# Reading side-chain swaps in a minibinder against a GTP-binding protein

The target is a GTP-binding protein.

Target sequence: MTTIEHHDLHHDFPEMSEQIRSLKMKDRHFARLFDEYHELDREVRKIEEDVEPTSDEHLEQLKMRRVHLKDDLYTMLKQA

Starting minibinder: GVKVIYITPKTLDLLVGGDFLRLFFIKDDGEFYVNVYFVKNNDPLNNVDKFIGSDSLDELEEKVKKFVKKLNPKFVKLVEKWFKLVKEAQ

Here is the predicted structure of the unmutated complex.
């Protein structure tokens, strides 16, 4: 198993940058989910770095949403 | 009771009795969208993910409130308050 360091969104989609750009231009639904994923990831990072406080329950819900968005984005990229 | 966890002109996160609602506002080239994410009863297998769009913020608000009312009507008043922030930020 390869350990992957997740410091930003580029680690999640390193080899697909061109495909991401193309799909964002032609599929507005993908573009909107991608923007939400970016913002959500920023929010989770701020909470985990103790920049923004929140409850454990809220953080758990945000992490779950991030997983669902990431999976949806990958599915769309593979089907494109 | 209803807990407002996080509220900005872009995001509303609410918790009520195990139900979680997250609204995410998107403005895209003269059109407006809200992505509705809802988890029923703290059950990760019972979730909803819905995009709602309009070229009018007033129409978008009515569509979102109608949809959210079906999920849990206790959220509707806070969604109204959130849309006031969304509209003021435009």

Every structure and outcome described here comes from a model's prediction, and none from an experiment.

## Round 1: Positions 13, 37 and 44

The binder takes tyrosine in place of Asp13, phenylalanine in place of Tyr37 and serine in place of Pro44. Asp13 hydrogen-bonds to target His58, Tyr37 lies against target Arg65 and hydrogen-bonds to His68, and Pro44 rests on target Met64.

The modelled interaction gets weaker, so the starting design remains the running best. The variant cannot be placed reliably, but removing hydrogen-bonding groups is a plausible cost.

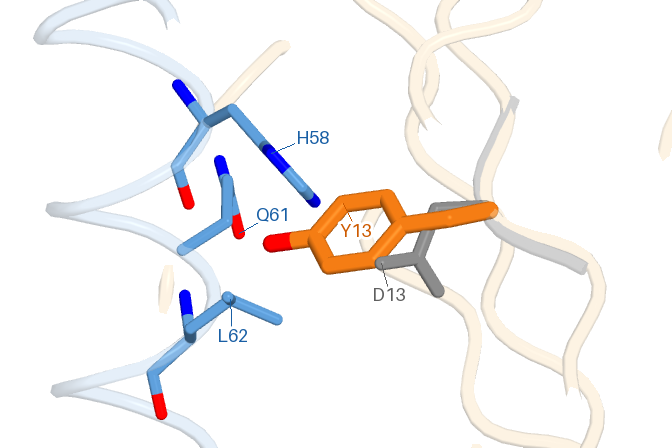
Tyrosine (orange) in place of Asp13 (gray), overlaid on the earlier pose, with target His58, Gln61 and Leu62 in blue. Throughout, dashed lines are the polar contacts of just the one model drawn; the text counts only contacts that most of the models share.

## Round 2: Positions 11, 13 and 29

This round puts tyrosine in place of Thr11, phenylalanine in place of Asp13 and tryptophan in place of Asp29. Thr11 and Asp29 only graze target Glu43 and Arg28, respectively, while Asp13 bonds to target His58.

The swaps are predicted to diminish binding sharply. No dependable pose emerges, though three added aromatic side chains may be too bulky for these polar surroundings.

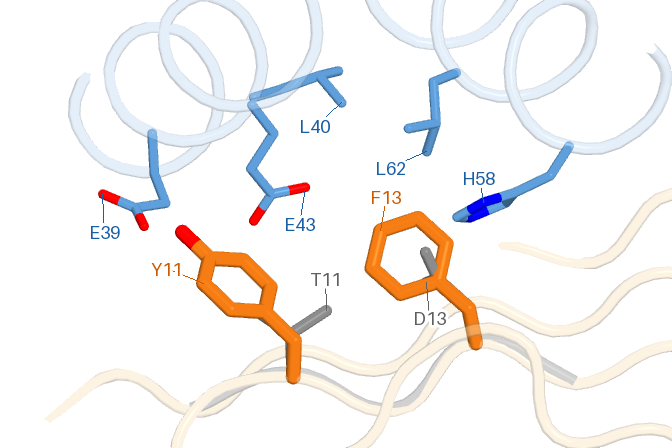
Phenylalanine in place of Asp13 and tyrosine in place of Thr11, overlaid on the earlier pose near target Glu43, His58 and Leu62.

## Round 3: Positions 13 and 24

Histidine goes in place of Asp13, the partner of target His58, and lysine in place of Phe24, which lies across target Glu36 and Glu39.

The modelled interaction gets much weaker, and its geometry is uncertain. Lysine looks like a match for glutamates, but their side chains also offer carbon surface, which a flat ring may cover better.

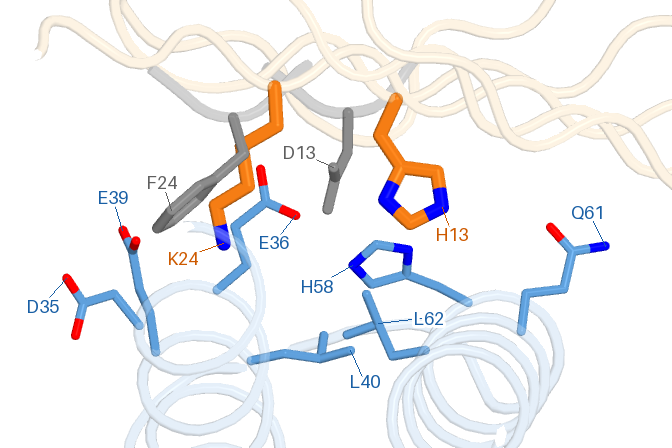
Lysine in place of Phe24 and histidine in place of Asp13, with target Glu36, Glu39 and His58.

## Round 4: Positions 5 and 13

The variant has valine in place of both Ile5 and Asp13. These residues sit on the binder's first and second strands, and each touches target His58.

Predicted binding falls steeply, leaving no trustworthy pose. Valine has less reach than isoleucine and lacks aspartate's hydrogen-bonding group, so either swap could loosen the hold on the histidine.

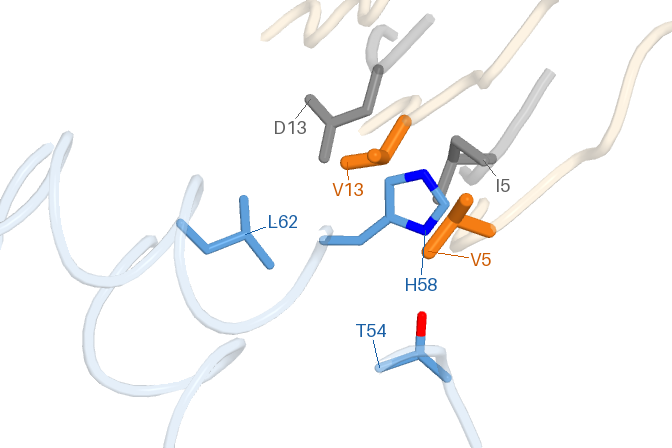
Valine in place of Asp13 and Ile5, with target Thr54, His58 and Leu62.

## Round 5: Positions 47 and 51

The binder's fifth strand takes tyrosine in place of Asn47 and glutamate in place of Phe51. Asn47 hardly reaches target His68, while Phe51 rests against target His29, Arg32 and Leu33.

The modelled interaction gets much stronger, and this variant becomes the running best. Tyr47 settles against target His68, and Glu51 hydrogen-bonds to target His29 and forms a salt bridge with Arg32. Fuller packing and complementary charge may both help, though their shares cannot be separated.

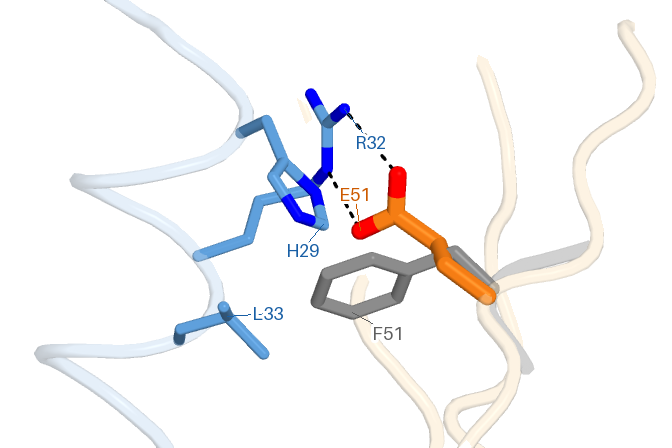
Glutamate in place of Phe51, with target His29, Arg32 and Leu33.

## Round 6: Positions 26, 28 and 35

The swaps are glutamate in place of Ile26, tyrosine in place of Asp28 and histidine in place of Asn35. Ile26 touches target Arg32, Asp28 pairs with target Arg28 and Arg32, and Asn35 hydrogen-bonds to target Glu36.

Together they are predicted to diminish binding greatly. Glu26 takes over the salt bridges and Tyr28 leans on target Arg28, but His35 does not bond to target Glu36, and binder Glu51 loses its hydrogen bond to target His29. The new charge pairs apparently cannot make up for what is lost.

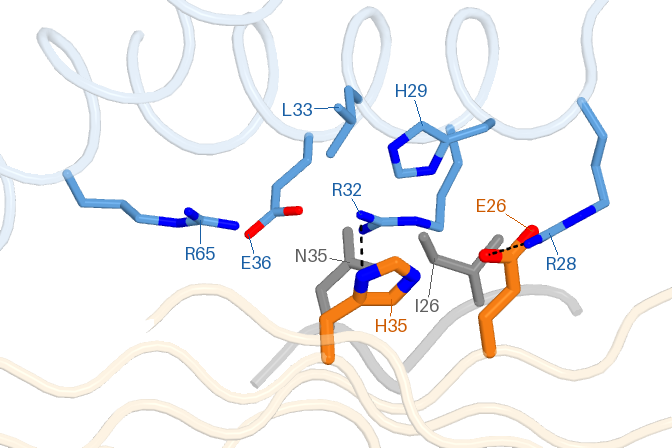
Histidine in place of Asn35 and glutamate in place of Ile26, with target Arg28, Arg32 and Glu36.

## Round 7: Positions 28 and 33

Here the binder carries glutamate in place of Asp28 and arginine in place of Tyr33. Both old residues lie against target Arg32, and Asp28 forms salt bridges with it and with target Arg28.

A far weaker modelled interaction results, with no reliable pose. The added arginine may repel the target's arginines, and the longer acid may misplace its charge.

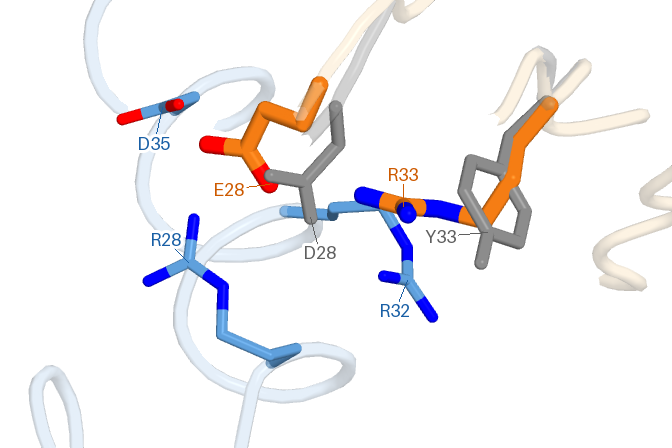
Glutamate in place of Asp28 and arginine in place of Tyr33, overlaid on the earlier pose near target Arg28, Arg32 and Asp35.

## Round 8: Positions 13 and 24

This round tries phenylalanine in place of Asp13, which bonds to target His58, and tryptophan in place of Phe24, which covers target Glu36 and Glu39.

The modelled interaction weakens markedly. Phe13 meets target His58 and Leu62, and Trp24 still covers the glutamates, but the hydrogen bond is gone and binder Arg22 loses its salt bridge to target Glu43. The larger side chains may be displacing a useful neighbour.

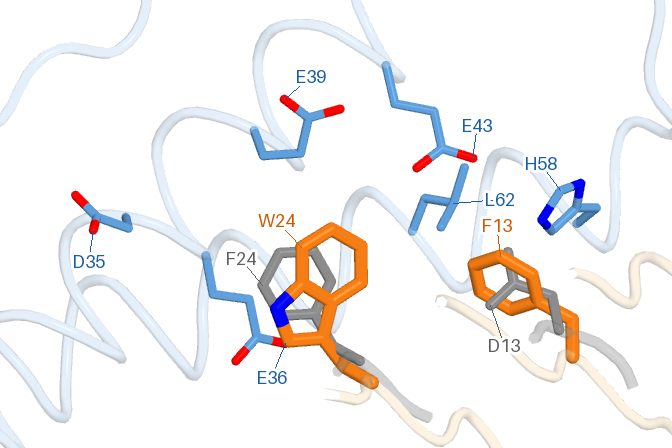
Phenylalanine in place of Asp13 and tryptophan in place of Phe24, with target Glu36, Glu39, His58 and Leu62.

## Round 9: Positions 26 and 33

Alanine goes in place of Ile26 and phenylalanine in place of Tyr33. The old residues reach target Arg32 from the binder's third and fourth strands.

The pair is predicted to boost binding, and both swaps join the running best. Each new residue still touches target Arg32, although binder Asp28 no longer presses against it in this model. The contacts do not explain the gain; trimming may simply ease crowding.

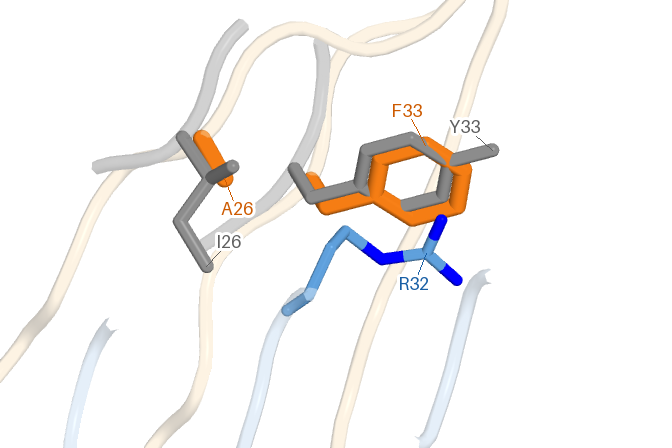
Alanine in place of Ile26 and phenylalanine in place of Tyr33, with target Arg32.

## Round 10: Positions 22 and 33

The binder takes valine in place of Arg22 and glutamine in place of Phe33. Arg22 pairs with target Glu43 and touches Leu62, while Phe33 lies along target Arg32.

The modelled interaction becomes much weaker, and the binder's placement is unclear. Losing the salt bridge, the aromatic surface or both is a likely cause.

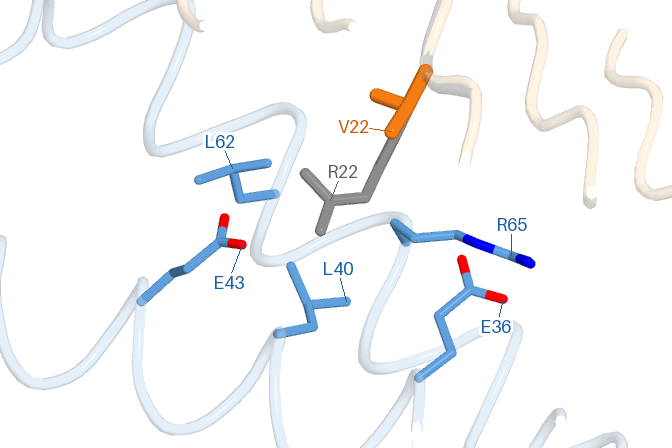
Valine in place of Arg22, overlaid on the earlier pose near target Glu43, Leu62 and Arg65.

## Round 11: Positions 24 and 37

Next come arginine in place of Phe24 and glutamine in place of Tyr37. Phe24 covers target Glu36 and Glu39, and Tyr37 sits against target Arg65 and His68, hydrogen-bonding to the latter.

Binding is predicted to diminish severely. Without a dependable pose the reason is tentative, but flexible polar chains may be poor substitutes for these rings.

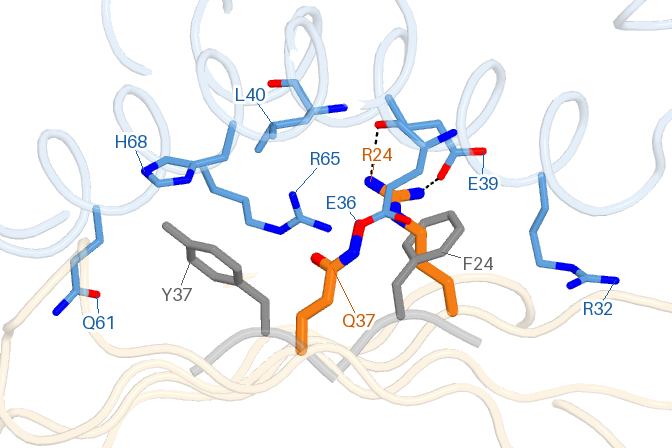
Glutamine in place of Tyr37 and arginine in place of Phe24, with target Glu36, Glu39, Arg65 and His68.

## Round 12: Positions 5, 6 and 49

The swaps are leucine in place of Ile5, lysine in place of Tyr6 and threonine in place of Asp49. Ile5 touches target His58, and Tyr6 skims target Glu43 and His58. Asp49 pairs with target Arg65 but sits near the like charge of target Asp72.

The modelled interaction gets stronger, so all three enter the running best. Leu5 keeps the histidine contact, Lys6 forms a salt bridge with target Glu43, and Thr49 only brushes target Arg65 and Asp72. The binder may profit from gaining a charge pair while giving up one that comes with repulsion.

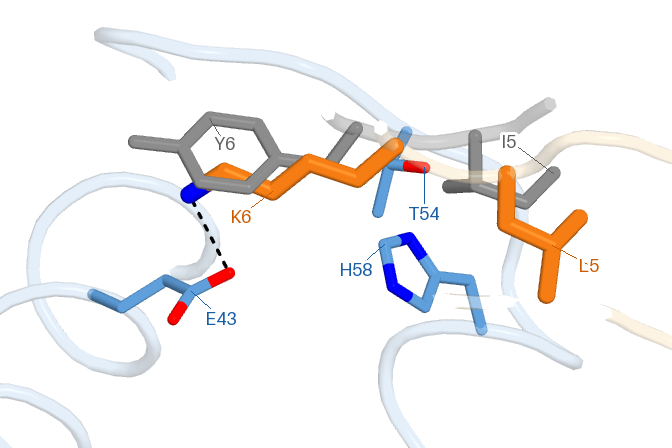
Lysine in place of Tyr6 and leucine in place of Ile5, with target Glu43, Thr54 and His58.

## Round 13: Positions 24 and 33

This variant has isoleucine in place of Phe24, which lies over target Glu36 and Glu39, and tyrosine in place of Phe33, which meets target Arg32.

Predicted binding drops sharply. Tyr33 keeps its contact, but the binder shifts, Ile24 finds no stable partner, and Asn35 loses its hydrogen bond to target Glu36. Earlier designs hold that bond with Tyr33 present, so the missing ring at position 24 is the likelier cause.

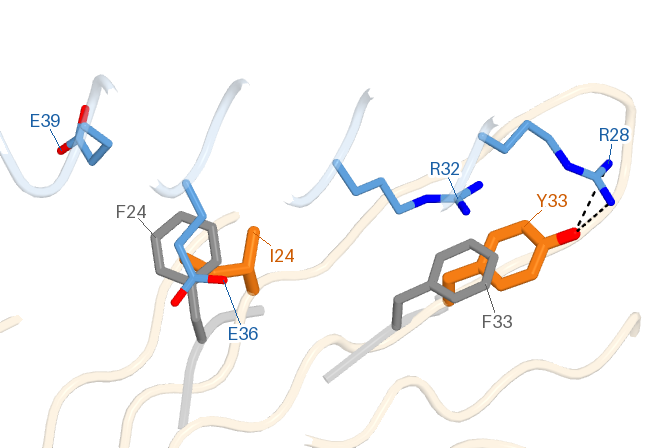
Tyrosine in place of Phe33 and isoleucine in place of Phe24, with target Arg32, Glu36 and Glu39.

## Round 14: Positions 28 and 49

Arginine goes in place of Asp28, the partner of target Arg28 and Arg32, and tyrosine in place of Thr49, which scarcely meets target Arg65 and Asp72.

The modelled interaction gets far weaker. The new arginine pairs with target Asp35 and touches Arg32, while Tyr49 rests on target Leu33 and Arg65. Reversing the charge beside the target's arginines probably costs more than these contacts return.

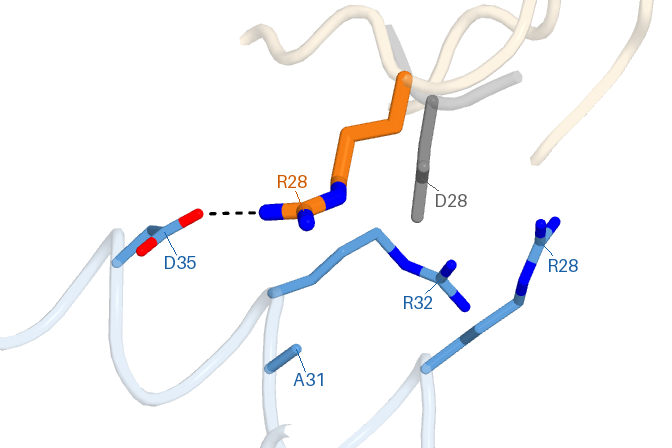
Arginine in place of binder Asp28, with target Arg28, Arg32 and Asp35.

## Round 15: Positions 24 and 28

The binder's third strand takes lysine in place of Phe24 and glutamate in place of Asp28. Phe24 contacts target Glu36 and Glu39, and Asp28 engages target Arg28 and Arg32.

These swaps are expected to diminish binding greatly. The pose moves, neither new side chain holds a lasting contact, and binder Asn35 loses its bond to target Glu36. Suitable charge seems insufficient without suitable shape and length.

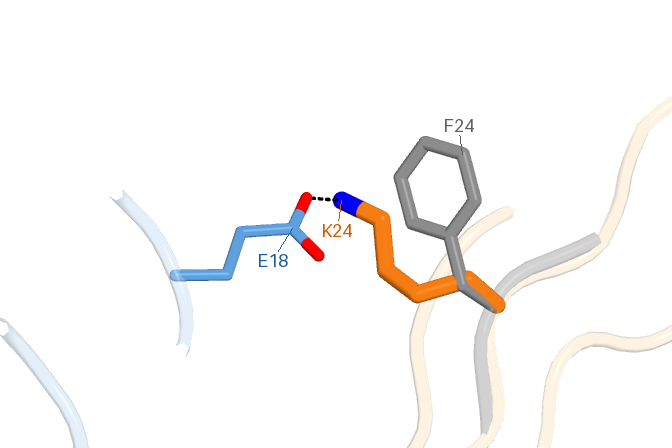
Lysine in place of Phe24, with the old binder overlaid on the new pose and target Glu18 drawn.

## Round 16: Positions 5, 20 and 28

This round puts isoleucine in place of Leu5, tyrosine in place of Phe20 and leucine in place of Asp28. Leu5 touches target His58, Phe20 touches target Gln61, and Asp28 pairs with target Arg28 and Arg32.

The modelled interaction weakens substantially. Ile5 and Tyr20 keep the same partners, while Leu28 merely leans on target Arg28. Binder Asp29 picks up a salt bridge to that arginine, but Lys6, Asp13 and Val39 lose packing against the target. Removing the acid at position 28 is a plausible cause.

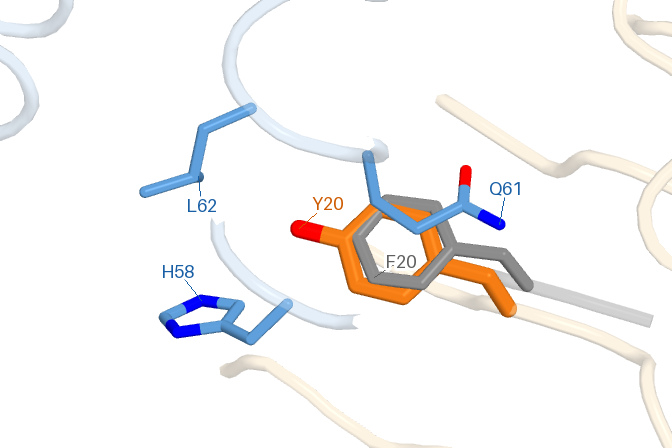
Tyrosine in place of Phe20, with target His58, Gln61 and Leu62.

## Round 17: Positions 26, 37 and 51

The binder carries tryptophan in place of Ala26, glutamine in place of Tyr37 and tyrosine in place of Glu51. In the running best, Ala26 just grazes target Arg32, Tyr37 contacts target Arg65 and His68, and Glu51 bonds to target His29 and Arg32.

A large loss of binding is predicted. Trp26 meets target Arg32, Gln37 hydrogen-bonds to target Glu36, and Tyr51 hydrogen-bonds to target Arg32. These gains apparently do not replace Glu51's salt bridge and Tyr37's hold on target His68.

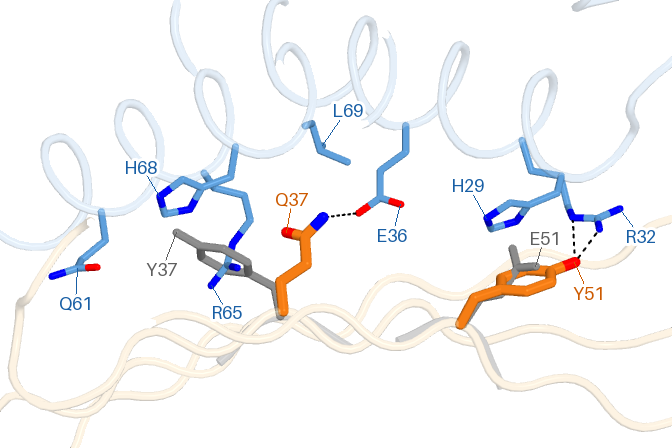
Glutamine in place of Tyr37 and tyrosine in place of Glu51, with target His29, Arg32, Glu36 and His68.

## Round 18: Positions 13 and 39

The swaps are arginine in place of Asp13 and threonine in place of Val39. Asp13 bonds to target His58 near the like charge of Glu43, and Val39 rests on target Met64.

The modelled interaction gets much weaker. Arg13 forms salt bridges with target Glu43 and Glu52, and Thr39 hydrogen-bonds to target Gln61. However, binder positions 13, 37 and 42 lose their hydrogen bonds to target His58, His68 and Gln61, respectively, which may outweigh the added charge pairs.

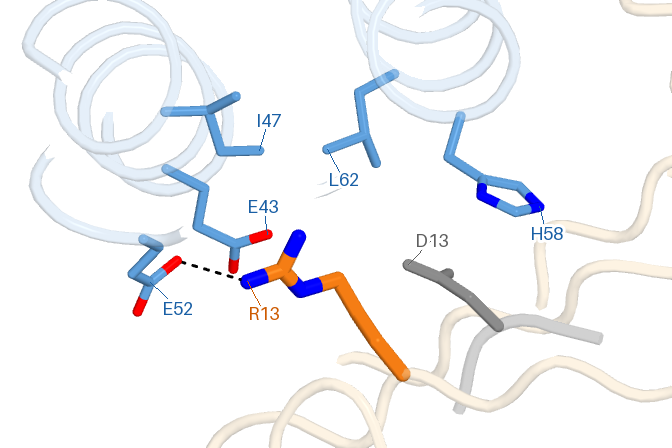
Arginine in place of Asp13, with target Glu43, Glu52, His58 and Leu62.

## What this target wants from a binder

The overall best is the round 12 design, predicted to bind far more strongly than the start. It carries Tyr47 and Glu51 from round 5, Ala26 and Phe33 from round 9, and Leu5, Lys6 and Thr49.

Final sequence: GVKVLKITPKTLDLLVGGDFLRLFFAKDDGEFFVNVYFVKNNDPLNYVTKEIGSDSLDELEEKVKKFVKKLNPKFVKLVEKWFKLVKEAQ

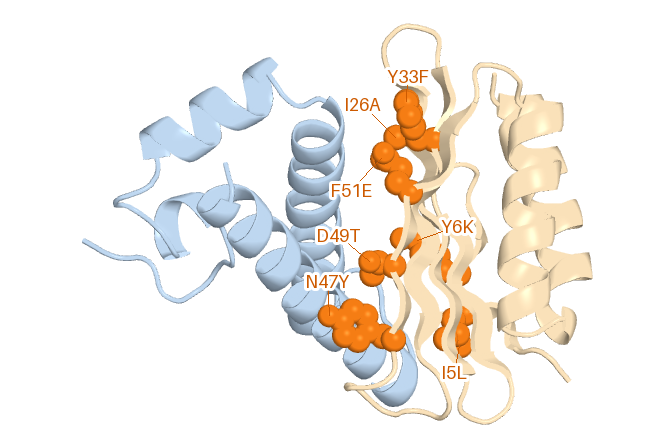
The final complex, with the target pale blue, the binder pale orange and side chains that differ from the start as orange spheres.

The predictions favor binder strands that match the charges along the target's helices. Acidic Asp28 and Glu51 face the target's Arg28, His29 and Arg32 patch, while basic Lys6 and Arg22 meet target Glu43 and Lys3 meets target Glu57.

They also favor aromatic rings laid against polar side chains: Phe24 on target Glu36 and Glu39, Phe33 on target Arg32, and Tyr37 and Tyr47 at target His68. Short hydrogen-bonding residues suit binder positions 13 and 35, and small ones are enough at 26 and 49.

Every variant that replaces binder Asp13, Phe24, Asp28 or Tyr37 fares worse, although always alongside other swaps. The predictions therefore favor keeping these four, avoiding positive charge beside the target's Arg28 and Arg32, and passing up new salt bridges that cost a well-seated ring or established hydrogen bonds.